Shaping a minibinder against a bacterial MarR-type protein

A histidine sits in a loop of this target, directly after a pair of arginines, on a surface where several more basic side chains project from nearby helices and strands. The target is a bacterial HTH marR-type domain-containing protein, and the binder is a 69-residue minibinder.

Target sequence: MPDRDILDLEHFLPYRLSVLSNRISQDIARLYADRFGLGITEWRVLAVLGRHHDIPAREVAERTAMDKVAVSRAIASLQAAGRIERQVRRDDRRHSMLRLSPAGRAIYDEVAPMALAYQRRLLEGLSPDERAALDRLLTRMEELELATRPG

Starting binder sequence: SREELRDAARDLFNQIFDDGEVVDGEEFRRRLAEALDLSEDEVARAFRRYFGDPPADPAEYLVRLQRAA

Folding the sequences together gives this model.
Amino acid sequence: MPDRDILDLEHFLPYRLSVLSNRISQDIARLYADRFGLGITEWRVLAVLGRHHDIPAREVAERTAMDKVAVSRAIASLQAAGRIERQVRRDDRRHSMLRLSPAGRAIYDEVAPMALAYQRRLLEGLSPDERAALDRLLTRMEELELATRPG
Amino acid sequence: SREELRDAARDLFNQIFDDGEVVDGEEFRRRLAEALDLSEDEVARAFRRYFGDPPADPAEYLVRLQRAA
């Protein structure tokens, strides 16, 4: 009876992906956390805004698949530290767009190359065939319908 | 009830967030009271009973409601 109705976490794909993602994120966080006082969610917000200028908070949450409350808190923290700017739309002052400030841009420009170097080192542990398979499988999984169906 | 407060706060926060609105804590609590058909004092009293003084930030307000669940 030891295995009946027990998730074997070491072979449960959602858990394995979560643990691997968390370890990678923590490794990358060592590049910025103490130096800039950034948490992982804050870095992810900066990273999205480094790539996509003048977008609303809902788009940041969508692109990162992060919880809206966590994104909102990270945005507030970054804004208070002067690292992002909220630009109110000219024709609707109740709605706003986000972008990096010059200080936020400077942080992004320093951390992004280090994050890319980390990725290069990570992938060097894989053969060319393994890298190709990983990319193909990740692409295939992104095409699957992963959301819970209504009804 | 506690659950009604949490659900209404979550729905309101999601609406504000999805619409991209800039809403301070006073306006958030005012809209929350309207959604619950309560006075602002009644909502504040309900929150204080379990969580202490309401925070100014709507996201933090919701975090506190969820933490006690």

Nothing here is measured in an experiment: every structure and every effect on binding is a computed prediction. Each step mutates the parent sequence, meaning the best binder so far. The starting design has no reliably predicted position on the target.

The first step puts tyrosine in place of Gly20 and glutamine in place of Glu21, in the loop after the binder's first helix, and tyrosine in place of Val63 in its fourth helix. Computed binding goes down. Neither version has a dependable placement, so contacts cannot explain why.

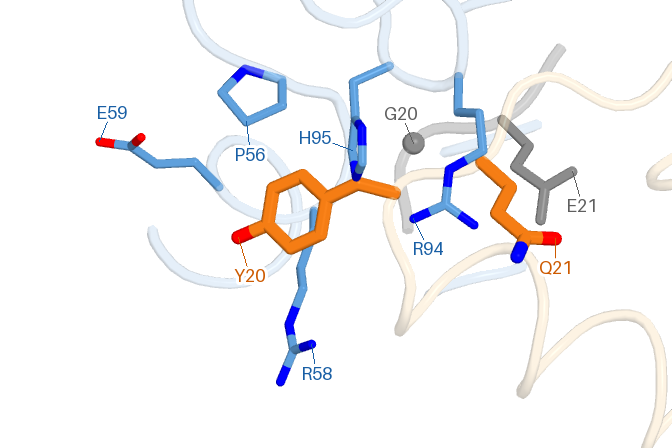
Binder Tyr20 and Gln21 with target Pro56, Arg58, Arg94 and His95, showing old side chains in gray, new ones in orange and target residues in blue. The close-ups each come from a single predicted structure, whose polar contacts are dashed; the text counts only contacts that most of the models share.

Leucine in place of Phe13 and alanine in place of Phe17 make a poorer predicted binder. Both mutations strip aromatic rings from the first helix, though the docking remains too uncertain to say what those rings touch.

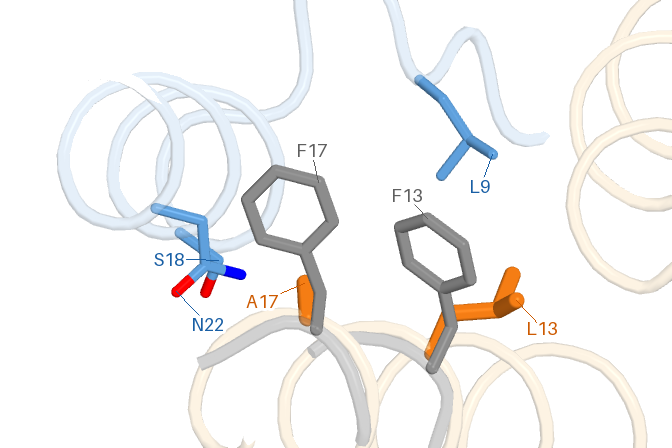
Binder Leu13 and Ala17 with target Leu9, Ser18 and Asn22, the old binder overlaid on the new pose.

With serine in place of Asp19, lysine in place of Val22 and isoleucine in place of Val63, computed binding is about the same. The end of the first helix and its loop become less negative, but no clear binding mode emerges, and the parent sequence stays.

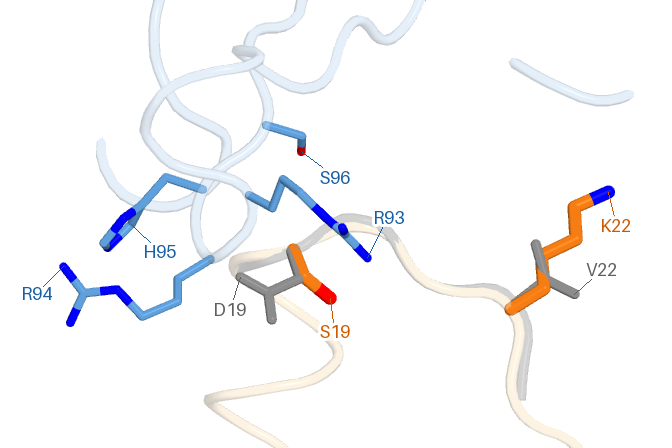
Binder Ser19 and Lys22 with target Arg93 to Ser96, the old binder overlaid on the new pose.

Next come isoleucine in place of Asp19, phenylalanine in place of Val22 and phenylalanine in place of Leu62, which together are predicted to destabilize the complex. The extra hydrophobic bulk around the loop and on the fourth helix leaves the placement unresolved.

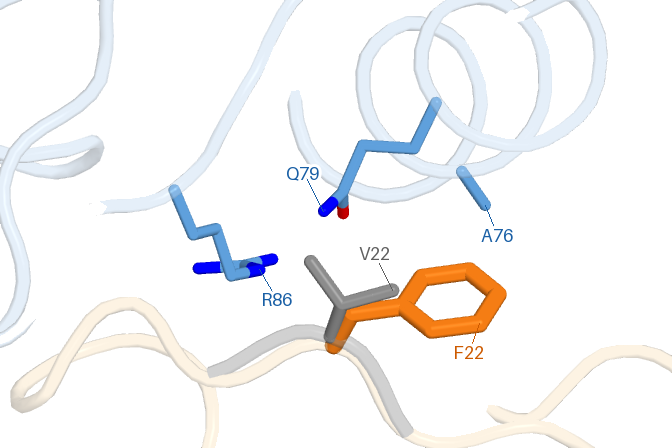
Binder Phe22 with target Ala76, Gln79 and Arg86, the old binder overlaid on the new pose.

Glutamate in place of Asp57 leaves computed binding essentially unchanged. This residue, in the loop before the binder's fourth helix, grows by one carbon and keeps its charge. The starting design is still the parent sequence.

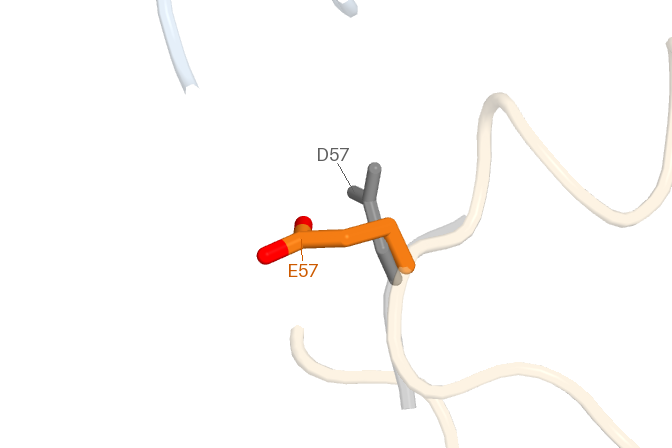
Glutamate in place of binder Asp57.

Aspartate in place of Gly20, together with tyrosine in place of Val22, is predicted to stabilize the complex. The binder now has a well-defined position. Its Asp20 rests against target Pro56 and Arg58 and forms a salt bridge with that arginine, while its Tyr22 lies against target Arg86. The backbones pair too, with hydrogen bonds from binder Asp20 to target Ser96 and from binder Tyr22 to target Arg94.

An acid complements an arginine's charge and an aromatic ring suits its long, flat-ended side chain, so these residues plausibly hold the loop where the backbones can meet. Both mutations enter the parent sequence.

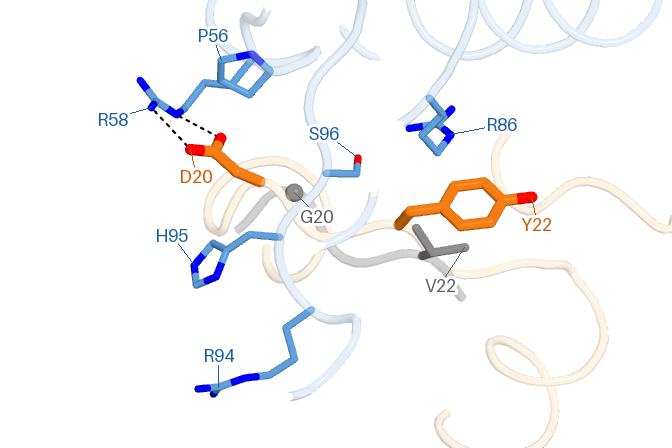
Binder Asp20 and Tyr22 with target Pro56, Arg58, Arg86, Arg94 and Ser96.

Tyrosine in place of Phe13, leucine in place of Phe17 and isoleucine in place of Val63 send computed binding sharply down. In the parent sequence, Phe13 lies on target Lys68, Val69 and Ser72, Phe17 nestles among target Ala57, Arg58, Ala61 and Lys68, and Val63 meets target Arg73. The variant loses its defined placement. These surfaces may be sensitive to side-chain shape, but no single mutation can be blamed.

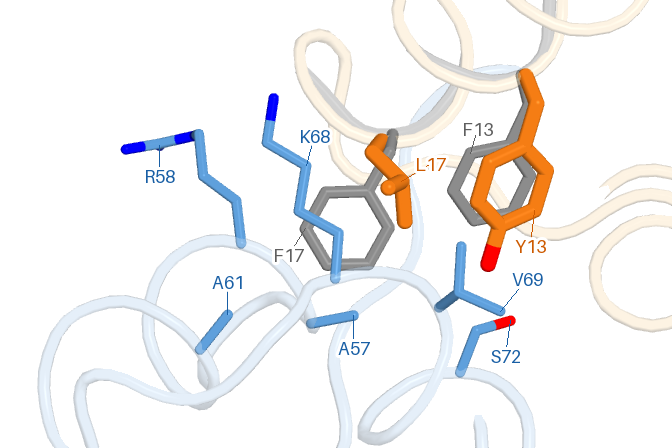
Binder Tyr13 and Leu17 overlaid on the earlier pose, with target Ala57, Ala61, Lys68 and Ser72.

The following step combines aspartate in place of Asn14, leucine in place of Glu21 and proline in place of Ala56, giving a better predicted binder. On the binder's first helix, Asn14 only grazes target Lys68, whereas Asp14 forms a salt bridge with it. Binder Glu21 leans on target Arg94, and the leucine instead contacts target Arg93 and His95. Binder position 56 has no lasting target contact either way, though proline may stiffen its loop.

Elsewhere, binder Tyr22 gains further backbone hydrogen bonding to target Arg94, and binder Arg67 comes near the like charge of target Arg73. The salt bridge and the refitted loop may both help. All three mutations are carried forward.

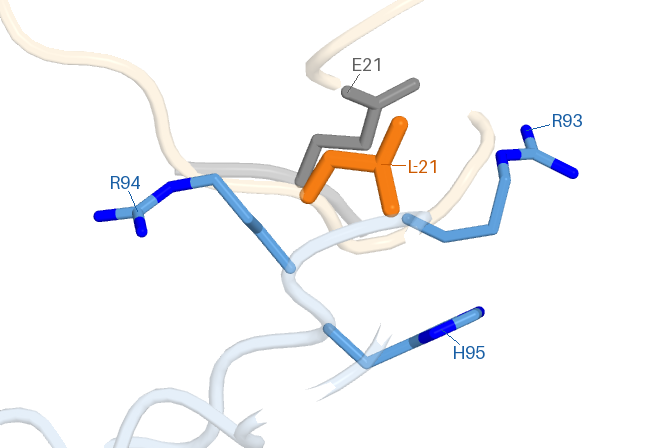
Leucine in place of binder Glu21, with target Arg93, Arg94 and His95.

Methionine in place of Phe13, arginine in place of Asp19 and lysine in place of Glu60 are predicted to destabilize the complex greatly. Binder Glu60, on the fourth helix, ordinarily forms a salt bridge with target Arg73, and binder Asp19 brushes target His95. The variant has no trustworthy docking. Turning acids into bases probably invites repulsion from this positive surface, and losing the ring may add to the cost.

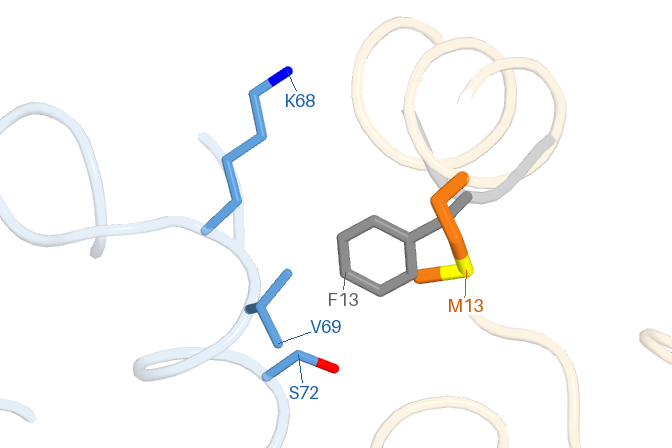
Binder Met13 overlaid on the earlier pose, with target Lys68, Val69 and Ser72.

With lysine in place of Arg10, tyrosine in place of Phe17 and valine in place of Ala59, computed binding falls. Binder Val59 adds contact with target Val69, but binder Phe13 loses its own, and position 10 no longer skims that valine. Binder Tyr17 keeps the old ring's neighbours except target Ala61, perhaps because a hydroxyl fits poorly beside this small nonpolar residue. The added hydrogen bond from binder Tyr22 also disappears.

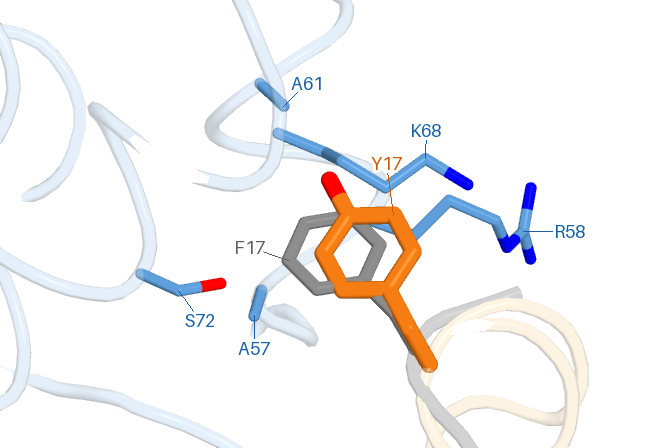
Binder Tyr17 with target Ala57, Arg58, Ala61 and Lys68.

Tyrosine in place of Phe17, this time with glutamate in place of both Asp19 and Asp20, makes a much poorer predicted binder. Charge is preserved, yet the binder no longer settles in a clear position. That points toward geometry, since each new side chain is longer than the one it replaces.

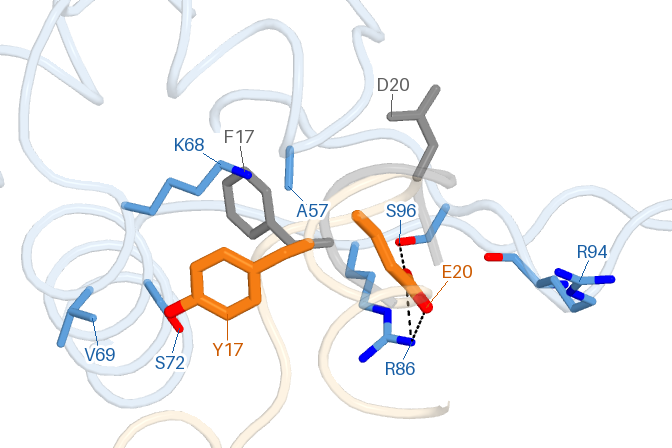
Binder Tyr17 and Glu20 with target Ala57, Lys68, Arg86, Arg94 and Ser96.

Valine in place of Tyr22, a return to the starting residue, lowers computed binding steeply. The tyrosine spans target Arg86 and Val88 while its backbone bonds to target Arg94, and with valine the placement becomes uncertain. This lone mutation shows that the side chain matters in the prediction, probably because valine is too short to cover that target strand.

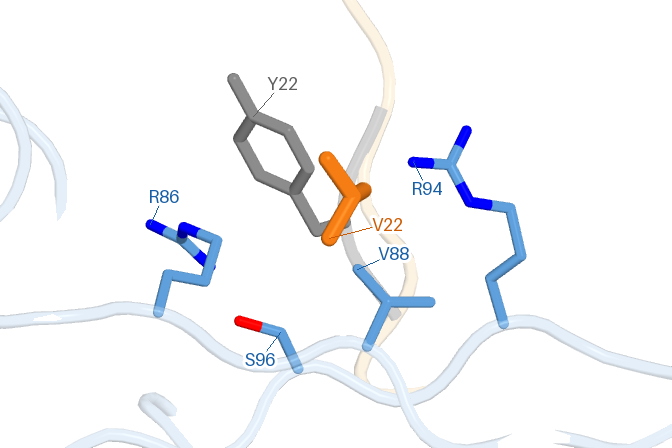
Valine in place of binder Tyr22, with target Arg86, Val88 and Arg94.

Proline in place of Leu21 is predicted to destabilize the complex severely. The leucine sits against target Arg93 and His95, while the proline variant cannot be placed reliably. Proline restricts the backbone, and here it may distort the stretch between binder Asp20 and Tyr22, which both pair with the target's main chain.

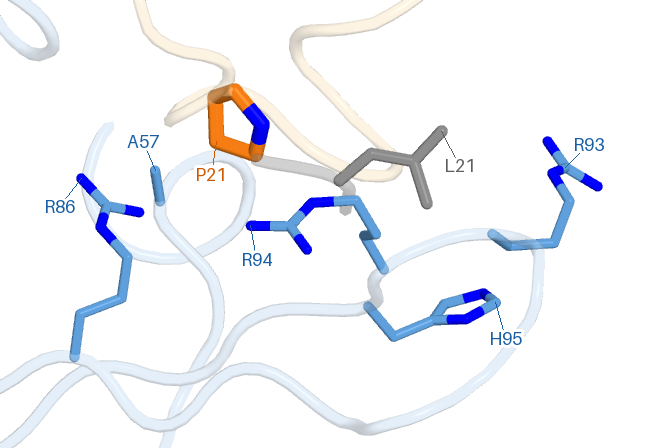
Binder Pro21 overlaid on the earlier pose, with target Arg93, Arg94 and His95.

Alanine in place of Arg64 sends computed binding far up. Neither residue at this fourth-helix position keeps contact with the target, so the effect appears indirect. Binder Asp57 gains a hydrogen bond to target Ser72, and binder Glu60 now packs against its salt-bridge partner, target Arg73. Binder Ala59 leaves target Ser72 and Arg73 and rests on target Val69.

Removing a positive charge may ease the approach to a basic surface, or alanine may help the helix settle, although the contacts alone do not account for so large a gain. Ala64 joins the parent sequence.

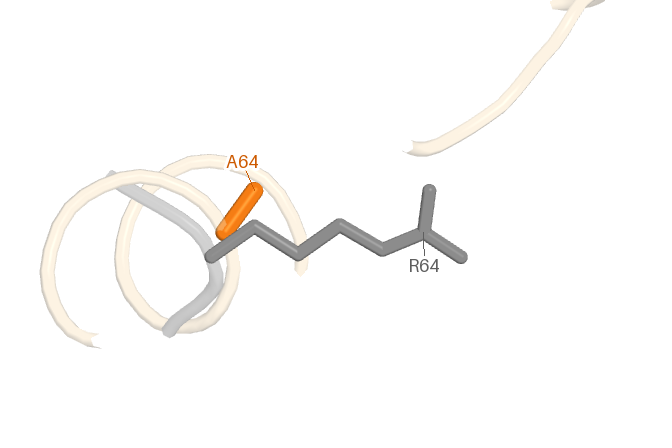
Alanine in place of binder Arg64.

Glutamate in place of Asp20, now on its own, gives a far poorer predicted binder. It keeps the packing against target Pro56 and Arg58, the salt bridge, and the backbone bond to target Ser96. The visible loss is the added hydrogen bond between binder Tyr22 and target Arg94. The longer acid may nudge the loop out of alignment, but the change in contacts is small for such a penalty.

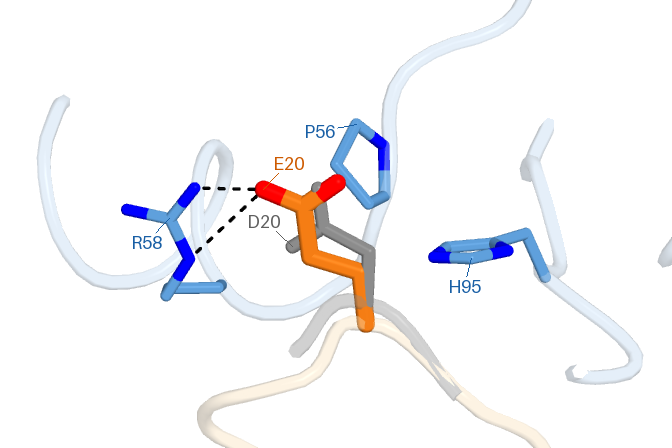
Binder Glu20 with target Pro56, Arg58 and His95.

Tyrosine in place of Asp18, alanine in place of Asp20 and glutamate in place of Asp57 are predicted to destabilize the complex strongly. The first two mutations remove the acids that pair with target Lys68 and Arg58, respectively. The third lengthens a residue fitted against target Ser72 and Ala76. No dependable binding mode remains, plausibly in part because of the lost charge pairing.

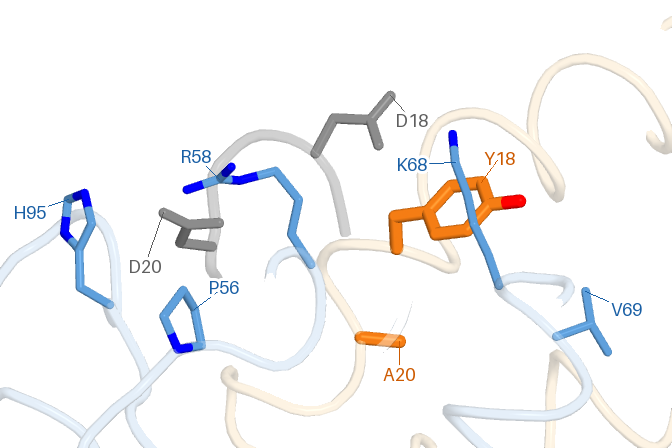
Binder Tyr18 and Ala20 overlaid on the earlier pose, with target Pro56, Arg58 and Lys68.

With histidine in place of Phe13, phenylalanine in place of Leu21 and proline in place of Ala59, computed binding drops a long way. The histidine keeps the old ring's neighbours and adds a hydrogen bond to target Ser72. The phenylalanine trades target Arg93 for Arg94, and the proline leaves target Val69, only just reaching target Ala76.

Binder Arg10 gains a salt bridge to target Asp67, among other new contacts. However, binder Asp14 and Asp19 lose theirs to target Lys68 and Arg93, and binder Tyr22 loses its added hydrogen bond. The gains apparently fail to repay the losses.

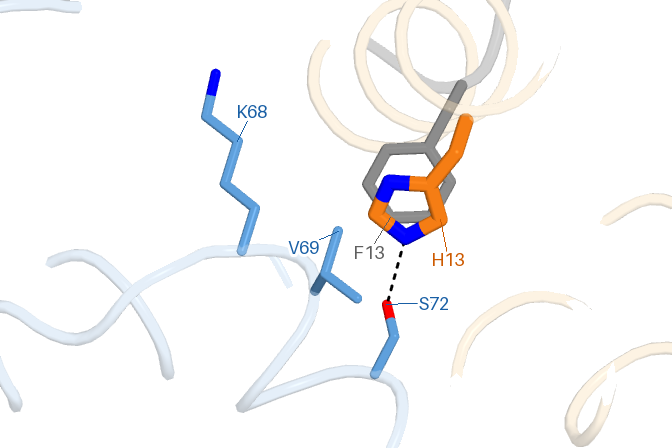
Binder His13 with target Lys68, Val69 and Ser72.

Glycine in place of Asp20 and glutamate in place of Leu21, both starting residues, make a much poorer predicted binder. The glutamate forms a salt bridge with target Arg94, but the glycine has only glancing contacts, without the bridge to target Arg58 or the backbone bond to target Ser96. Binder Tyr22 and Asp57 also lose hydrogen bonding. A more flexible loop lacking its aspartate anchor is a likely explanation.

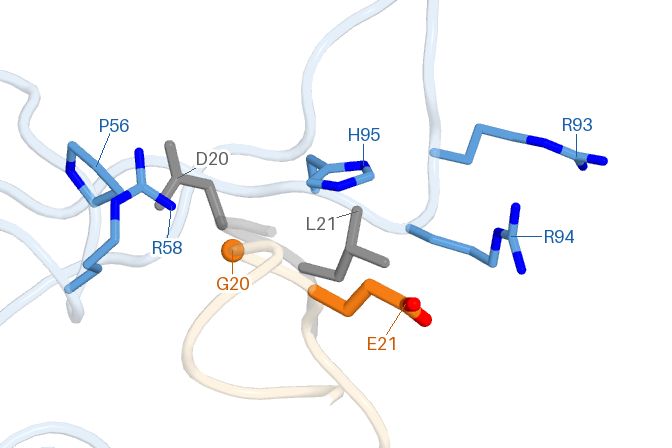
Binder Gly20 and Glu21 with target Pro56, Arg58, Arg93, Arg94 and His95.

The best design overall carries the new residues Asp14, Asp20, Leu21, Tyr22, Pro56 and Ala64. It is a far better predicted binder than the start, with a confidently modelled interface.

Final binder sequence: SREELRDAARDLFDQIFDDDLYVDGEEFRRRLAEALDLSEDEVARAFRRYFGDPPPDPAEYLVALQRAA

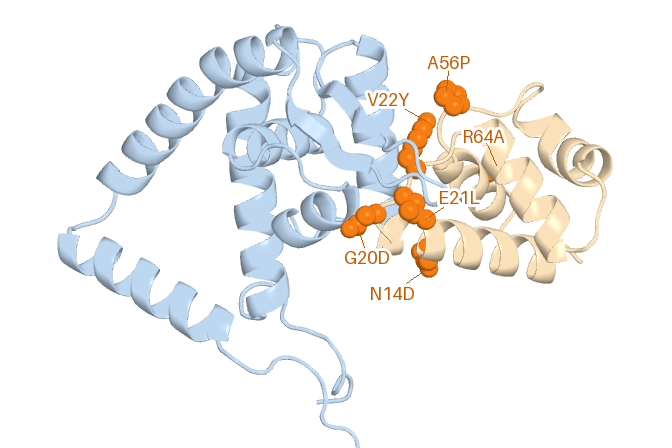
The whole final complex, with the target in pale blue, the binder in pale orange and side chains that differ from the start as orange spheres.

For this target, the predictions favor a binder loop that pairs its backbone with target Arg94 and Ser96. That loop does best with a short acid at position 20 facing target Arg58, leucine at 21 against target Arg93 and His95, and tyrosine at 22 on target Arg86. On the binder's first helix, the favored arrangement has Phe13 and Phe17 lying against the target's helices, Asp14 and Asp18 pairing with target Lys68, and Asp19 with target Arg93, though these positions change only alongside others. Farther along, binder Asp57 meets target Ser72, the small Ala59 fits against target Val69, and binder Glu60 and Val63 engage target Arg73, with alanine preferred to arginine at binder position 64.

The predictions disfavor glutamate at binder position 20, proline at 21 and valine at 22. Less directly, they also argue against replacing the first helix's phenylalanines or turning interface acids into bases. This basic surface appears to reward negative charge where the side chain's length and the backbone's shape fit as well.